The target is an HdeA/HdeB family protein from Thauera. The site is a surface formed by helices and a neighbouring loop, where hydrophobic side chains lie among charged ones.

The target's sequence is: MKIRPFVCSLALCLGLSAPNAGAEPAQGDEMERARCSGIIDLFVAADPALEKDEQALAAAQDRAYVFLMWAHGYLSGRDGIDFARRPLNQDGITALVGEIYAVCRNDEARLFLDAVKEIR

The starting design, a helical minibinder of 71 residues, is: MSKKERQKELLEFQKVLAKKIKKLKREAKTPKEKERIDEALEEKKVIYERNIDDPELLKELKEIIEEVEEV

Computed backbone of the complex, before any changes:
């Protein structure tokens, strides 16, 4: 019996424990093209009450986690690494979801990468 | 953004999700689908309880879920 990456479910139900399952990032062109509407749709698709297909749910959660970790890394590089300000625990990832939603909901057509630059 | 502002925006997003879930629940064609949705909502509450350290945030997240369960 294989253990699924339970932490990805937590990311989208508002509580990430960072998974130790190393999903390989191979999503550079996906990241460059992603728009805020796509990120919001991805977060919706990764909600277990809204997506009943377990494989599709897990895939959406894994993909959303990649975007969240990229955003965390970008902001840490921009602002300096500061885990007291941006912890990699569930409170911190939950706050990051809120920050992404705040910048994305005002202009869903913009690129995700451009929106993340506006997070303070 | 302050911690409070970040939490407010998260809760606004959770309310958007709650609206979508309420709609899905009202439009469910079978009692089995309503049961699946309620089971997923209970799983979300358990996940929050295990993993959210901030008690005010946890309370507000649970209240949103409980409102959907009433539909």
């Amino acid at each position: 019996m294989k253990i699924r990456p339970f932490v990805c479910s937590l990311a989208l139900c508002l509580g990430l424990s960072a998974p130790n399952a190393g999903a390989e990032p191979a999503q550079g062109d996906e990241m460059e093209r992603a728009r805020c509407s796509g990120i919001i749709d991805l977060f919706v698709a990764a909600d277990p009450a809204l997506e009943k297909d377990e494989q599709a749910l897990a895939a959406a959660q894994d993909r959303a986690y990649v975007f969240l970790m990229w955003a965390h890394g970008y902001l840490s590089g921009r602002d300096g690494i500061d885990f007291a300000r941006r912890p990699l625990n569930q409170d911190g990832i939950t706050a990051l979801v809120g920050e992404i939603y705040a910048v994305c909901r005002n202009d869903e057509a913009r690129l995700f990468l451009d929106a993340v630059k506006e997070i303070r | 953004m302050s911690k409070k502002e970040r939490q407010k925006e998260l809760l606004e997003f959770q309310k958007v999700l709650a609206k979508k879930i309420k709609k899905l629940k009202r439009e469910a064609k079978t009692p089995k689908e309503k049961e699946r949705i309620d089971e997923a909502l209970e799983e979300k509450k358990v996940i929050y309880e295990r993993n959210i350290d901030d008690p005010e945030l946890l309370k507000e997240l649970k209240e949103i879920i409980e409102e959907v369960e009433e539909v």

Every structure and outcome here is a computed prediction, with no experiment behind it.

At the start, the binder's first helix lies against target residues including Val44, Val97 and Tyr101, while its second runs from the target's Asp47 loop toward Gln90. Each mutant is made from the best design so far and judged against it.

What happens when L17A shortens a leucine in the binder's first helix? Predicted binding is essentially unchanged, and the starting design stays. Leu17 rests against the target's Val44, whereas alanine only grazes the target's Asp47 and Leu50. The binder shifts and its Phe13 reaches Val44, which may make up for the loss.

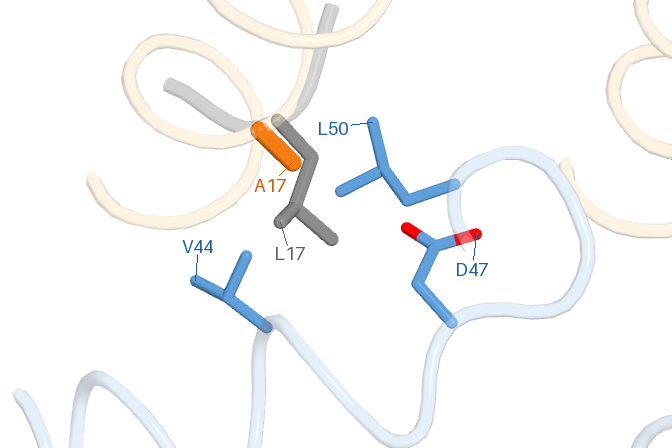
L17A, with the old side chain in gray, the new one in orange, and target residues Val44, Asp47 and Leu50 in blue. Throughout, dashed lines are the polar contacts of just the one model drawn; the description keeps to bonds found in a majority of the models.

Can methionine stand in for that phenylalanine, as in F13M? The predicted effect is strongly negative. Both side chains meet the target's Phe43, Val97 and Tyr101, but the binder moves and its Arg6 loses a salt bridge to the target's Glu99. A flexible chain probably fits this aromatic patch less well than a flat, rigid ring.

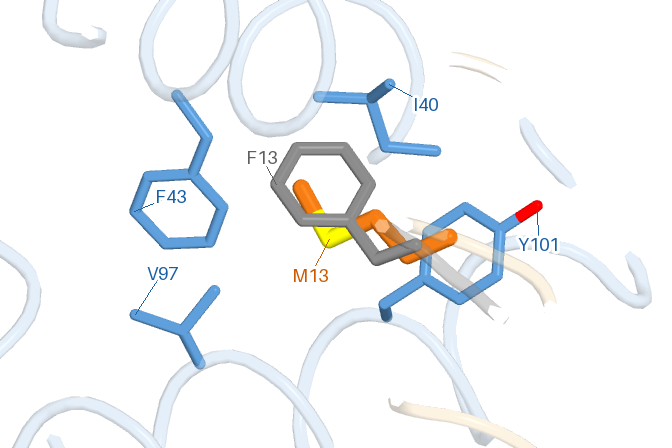
F13M with target residues Ile40, Phe43, Val97 and Tyr101.

What about K44L, which puts a hydrophobic residue in place of a charge in the second helix? It is predicted to be very harmful. The binder's Lys44 forms a salt bridge with the target's Asp47 and lies against Pro48 beside it, while the mutant cannot be placed reliably on the target. Leucine cannot pair with a carboxylate, so an anchor has probably gone.

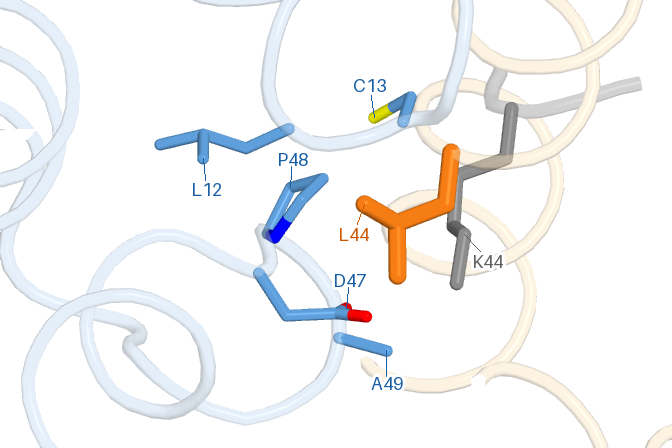
K44L overlaid on the earlier pose, near target residues Asp47, Pro48 and Ala49.

How does a larger side chain fare in the same helix, with I37Y? Predicted binding is greatly reduced. The binder's Ile37 only brushes the target's Ala49, yet with tyrosine no dependable complex emerges. The ring may crowd the target's loop or disturb the binder's own packing.

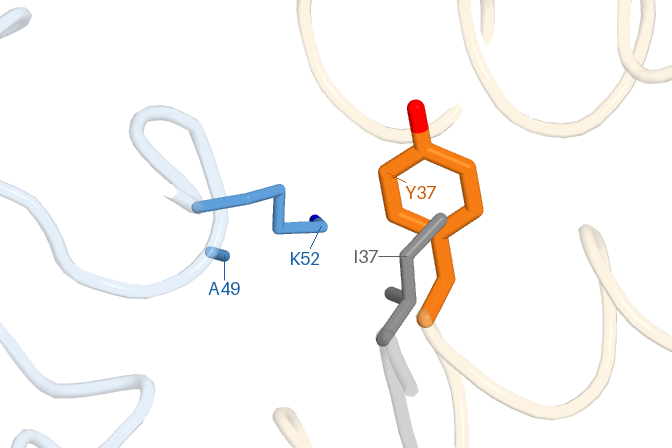
I37Y beside target residues Ala49 and Lys52.

And if Y48Q takes a ring out of that helix? The predicted effect is negative, and large. The binder's Tyr48 has no consistent partner on the target at this stage, but the glutamine mutant has no clear binding arrangement. The contacts do not explain this; perhaps the ring supports the binder's fold.

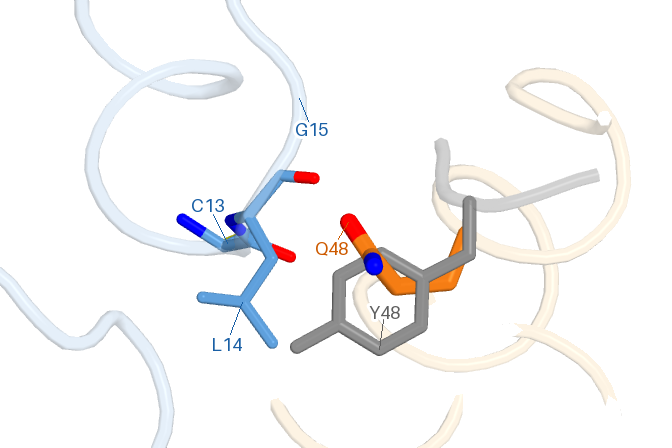
Y48Q overlaid on the earlier pose, near target residues Cys13, Leu14 and Gly15.

Back in the first helix, what does E12I do? Predicted binding is reduced. The binder's Glu12 sits at the fringe of the target's Tyr101, and isoleucine makes only glancing contact with that ring and the target's Arg105. It may be giving up a useful negative charge near the arginine for very little packing.

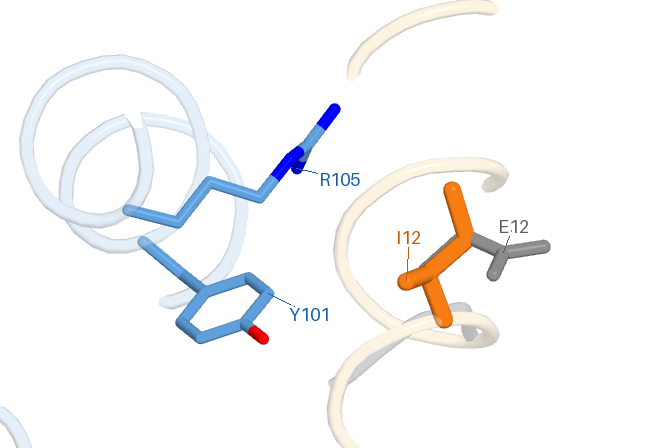
E12I beside target residues Tyr101 and Arg105.

What if aromatic rings are redistributed across both helices, with F13L+Q14F+I47F? The combination is predicted to be very harmful. Beforehand, the binder's Phe13 sits on the target's Phe43, Val97 and Tyr101, its Gln14 has no regular partner, and its Ile47 touches the target's Cys13. Afterwards, the binder's position is uncertain. Losing the ring at position 13 is a plausible cause, but the mutations cannot be separated here.

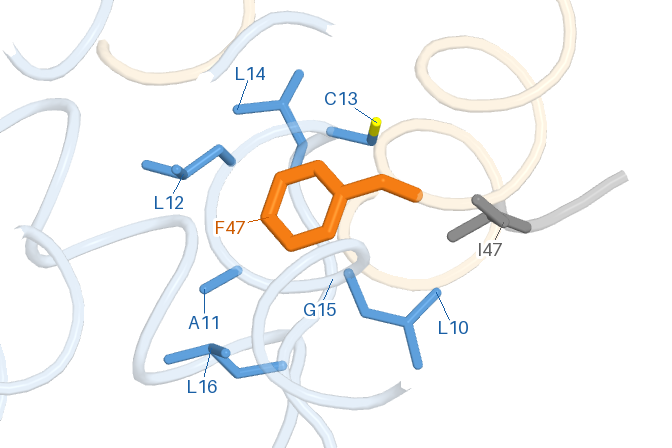
I47F from this mutant, overlaid on the earlier pose, with target residues Leu10 through Leu16.

How does tryptophan do early in the second helix, as E33W? Predicted binding is sharply reduced. The binder's Glu33 just reaches the target's Lys52, and the mutant yields no trustworthy placement. So light a contact explains little, although a lost charge attraction or the added bulk could matter.

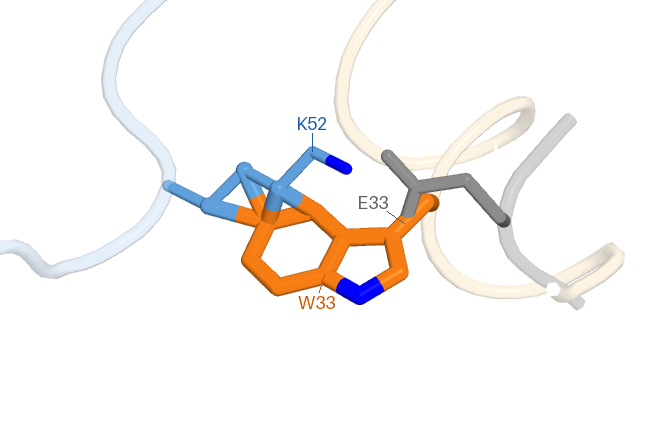
E33W beside target residue Lys52.

What comes of K62E, a charge reversal in the third helix? Predicted binding is greatly improved, and this mutant becomes the best design so far. Neither side chain holds a contact with the target, so the effect appears indirect, perhaps through the binder's charge balance. The binder resettles: its Arg6 hydrogen-bonds to the backbone of the target's Arg120, and its Ile47 and Tyr48 meet the target's Gln90 and Thr94, respectively. Some other contacts lapse.

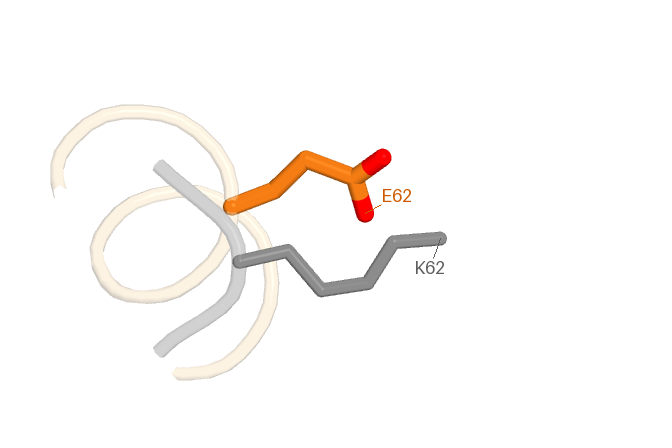
K62E, with the old binder overlaid on the new pose.

With Glu62 in place, what does M1Y do at the binder's N-terminus? It is predicted to be harmful. Methionine only skims the target's Ala102 and Arg120, and tyrosine presses against both. However, the binder's Arg6 loses its salt bridge to the target's Glu99 and its hydrogen bond to Arg120. The extra packing seems not to repay those polar losses.

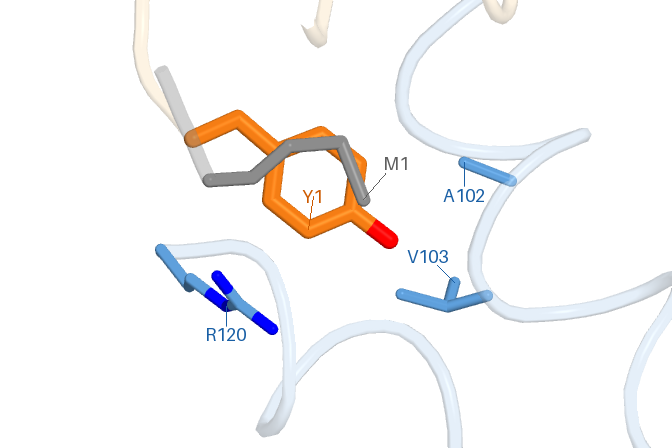
M1Y with target residues Ala102, Val103 and Arg120.

Does it matter if R26K exchanges one basic residue for another late in the first helix? The swap is predicted to be harmless, but it brings no gain and is not adopted. Neither side chain engages the target consistently, and the charge is preserved, which probably explains the indifference.

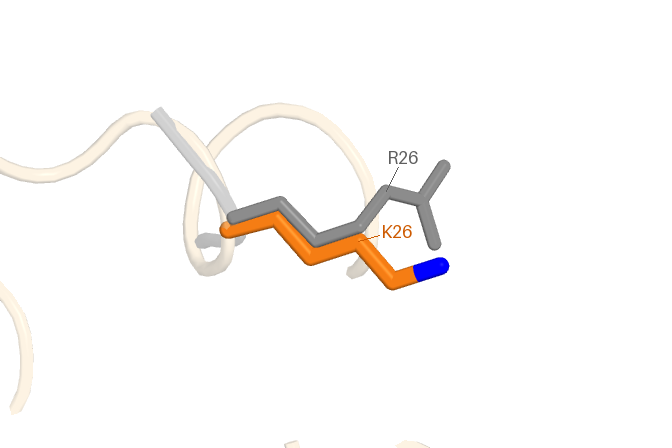
R26K on the binder.

How does L10P+I37V+E43D fare, with one mutation in the first helix and two in the second? The predicted effect is strongly negative. At binder position 10, contact with the target's Thr94 and Gly98 becomes contact with Thr94 and Ala95. The binder's Val37 loses isoleucine's faint touch on the target's Ala49, and position 43 remains without a partner. The whole binder shifts, and its Arg36 loses a hydrogen bond to the target's Pro48. Proline tends to break helices, making it a suspect, though it is not tested alone.

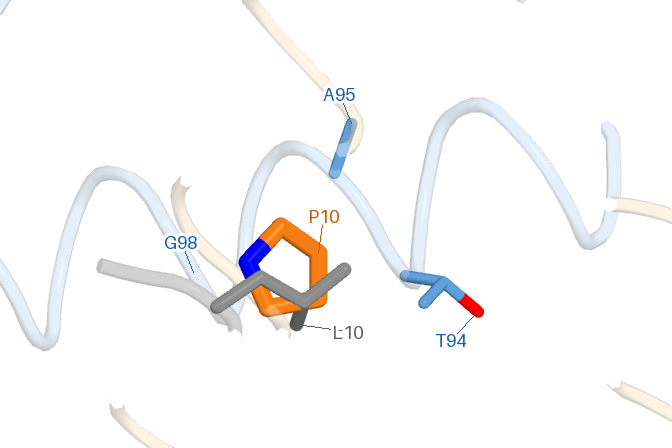
L10P with target residues Thr94, Ala95 and Gly98.

Can tyrosine, with its polar hydroxyl, serve in place of lysine in K44Y? Predicted binding is greatly reduced. The binder's Lys44 pairs with the target's Asp47, whereas the mutant finds no convincing arrangement. Leucine and tyrosine differ in shape and polarity but both lack a positive charge, suggesting that the salt bridge is what counts.

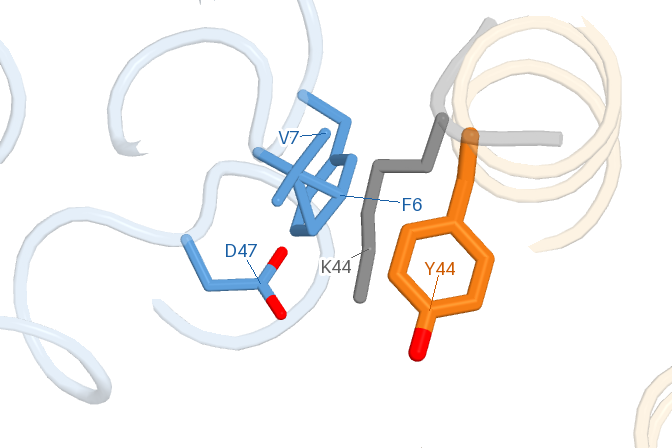
K44Y with target residues Phe6, Val7 and Asp47.

What about L24A+R26K+E66K, spread over the first and third helices? The predicted effect is positive, and all three mutations are carried forward. The binder's Leu24 leans on the target's Leu50, which alanine hardly reaches, while binder positions 26 and 66 have no lasting target contact before or after. These contacts do not account for the gain. R26K alone is neutral, which hints at the other two without singling out either.

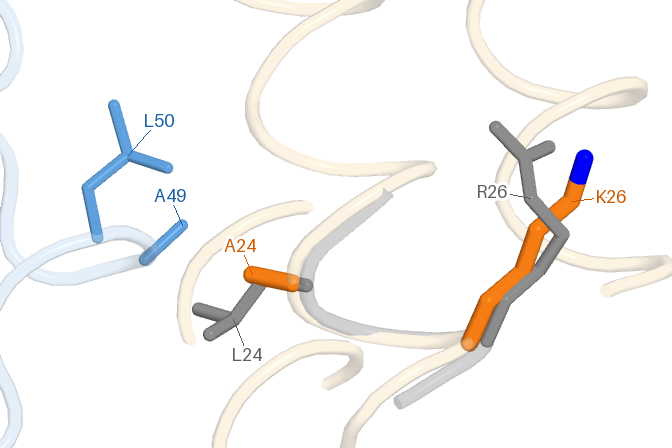
L24A and R26K, with target residues Ala49 and Leu50.

Does a branched hydrophobic side chain suit position 13, as in F13I? This mutation is predicted to be very harmful. The binder's Phe13 now nestles among the target's Phe43, Val44, Val97 and Tyr101, and with isoleucine the complex cannot be modelled reliably. Together with the methionine result, this suggests that the patch needs the ring's size and shape as well as its hydrophobicity.

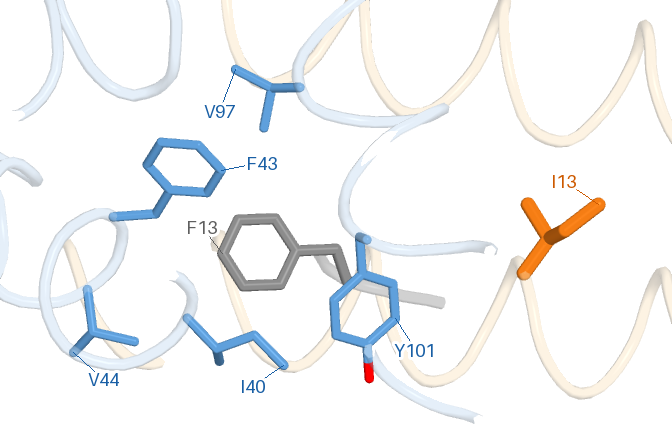
F13I overlaid on the earlier pose, with target residues Phe43, Val44, Val97 and Tyr101.

What does I47F do by itself in the second helix? Predicted binding is much reduced. Like isoleucine, phenylalanine contacts the target's Gln90 and Thr94, but the target's Asp91 loses both a salt bridge from the binder's Arg50 and a hydrogen bond from its Asn51. The bulkier ring may hold these partners apart, and new contacts near the binder's N-terminus apparently do not compensate.

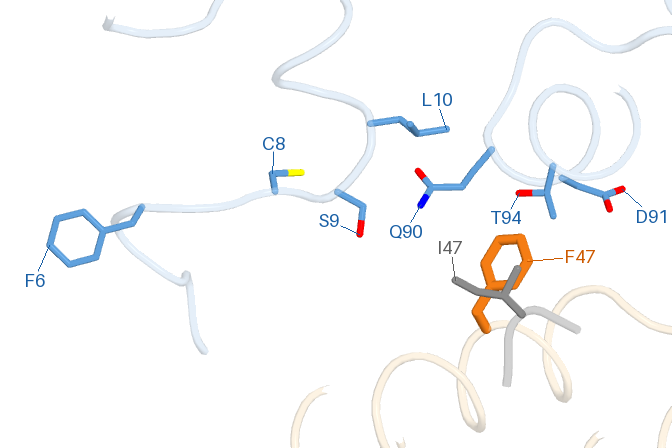
I47F with target residues including Gln90, Asp91 and Thr94.

What happens when E9S puts a small polar residue in place of an acid in the first helix? It is predicted to be helpful, and the mutation is kept. The binder's Glu9 touches the target's Ala102 and forms a salt bridge with the target's Arg105. Serine gives up the bridge, keeps the packing, and hydrogen-bonds to the target's backbone at Gly98 and Ala102. The binder's Met1 also gains contact with the target's Glu99. Close hydrogen bonds may be worth more here than a salt bridge between long, flexible side chains.

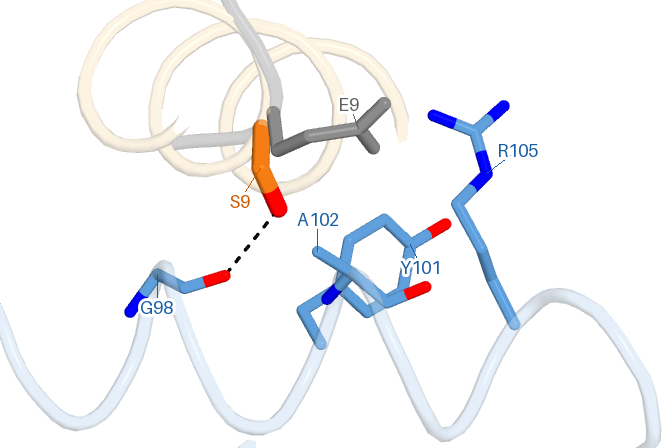
E9S with target residues Gly98, Tyr101, Ala102 and Arg105.

The best design overall therefore carries E9S+L24A+R26K+K62E+E66K. Its predicted binding is greatly improved over the start, and its interface is modelled with confidence.

Its sequence is: MSKKERQKSLLEFQKVLAKKIKKAKKEAKTPKEKERIDEALEEKKVIYERNIDDPELLKELEEIIKEVEEV

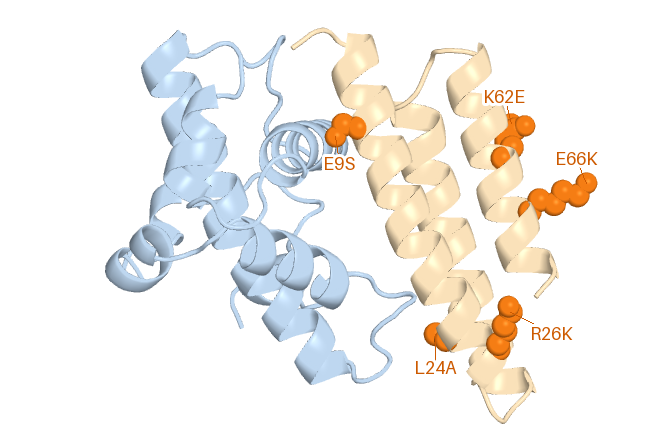
The final complex, with the target in pale blue, the binder in pale orange, and side chains that differ from the start as orange spheres.

So what does this target want from a binder? The predictions favor phenylalanine at binder position 13, against the target's Phe43, Val44, Val97 and Tyr101, and a positive lysine at 44, opposite the target's Asp47. They favor a small hydrogen-bonding serine at 9, close to the target's helix backbone. Near the target's Thr94, they prefer isoleucine at 47 and tyrosine at 48, with the binder's Arg50 and Asn51 free to reach the target's Asp91. The binder's Arg6, Leu10 and Arg36 also support the modelled interface, although none is mutated alone, and away from the interface glutamate is favored over lysine at 62.

The predictions argue against replacing the ring at 13, removing the charge at 44, or putting isoleucine at 12. They also disfavor the bulky aromatics tried at 1, 33, 37 and 47 and, less certainly, proline in the first helix. On this target, added bulk is expected to be a poor trade when it costs nearby salt bridges and hydrogen bonds.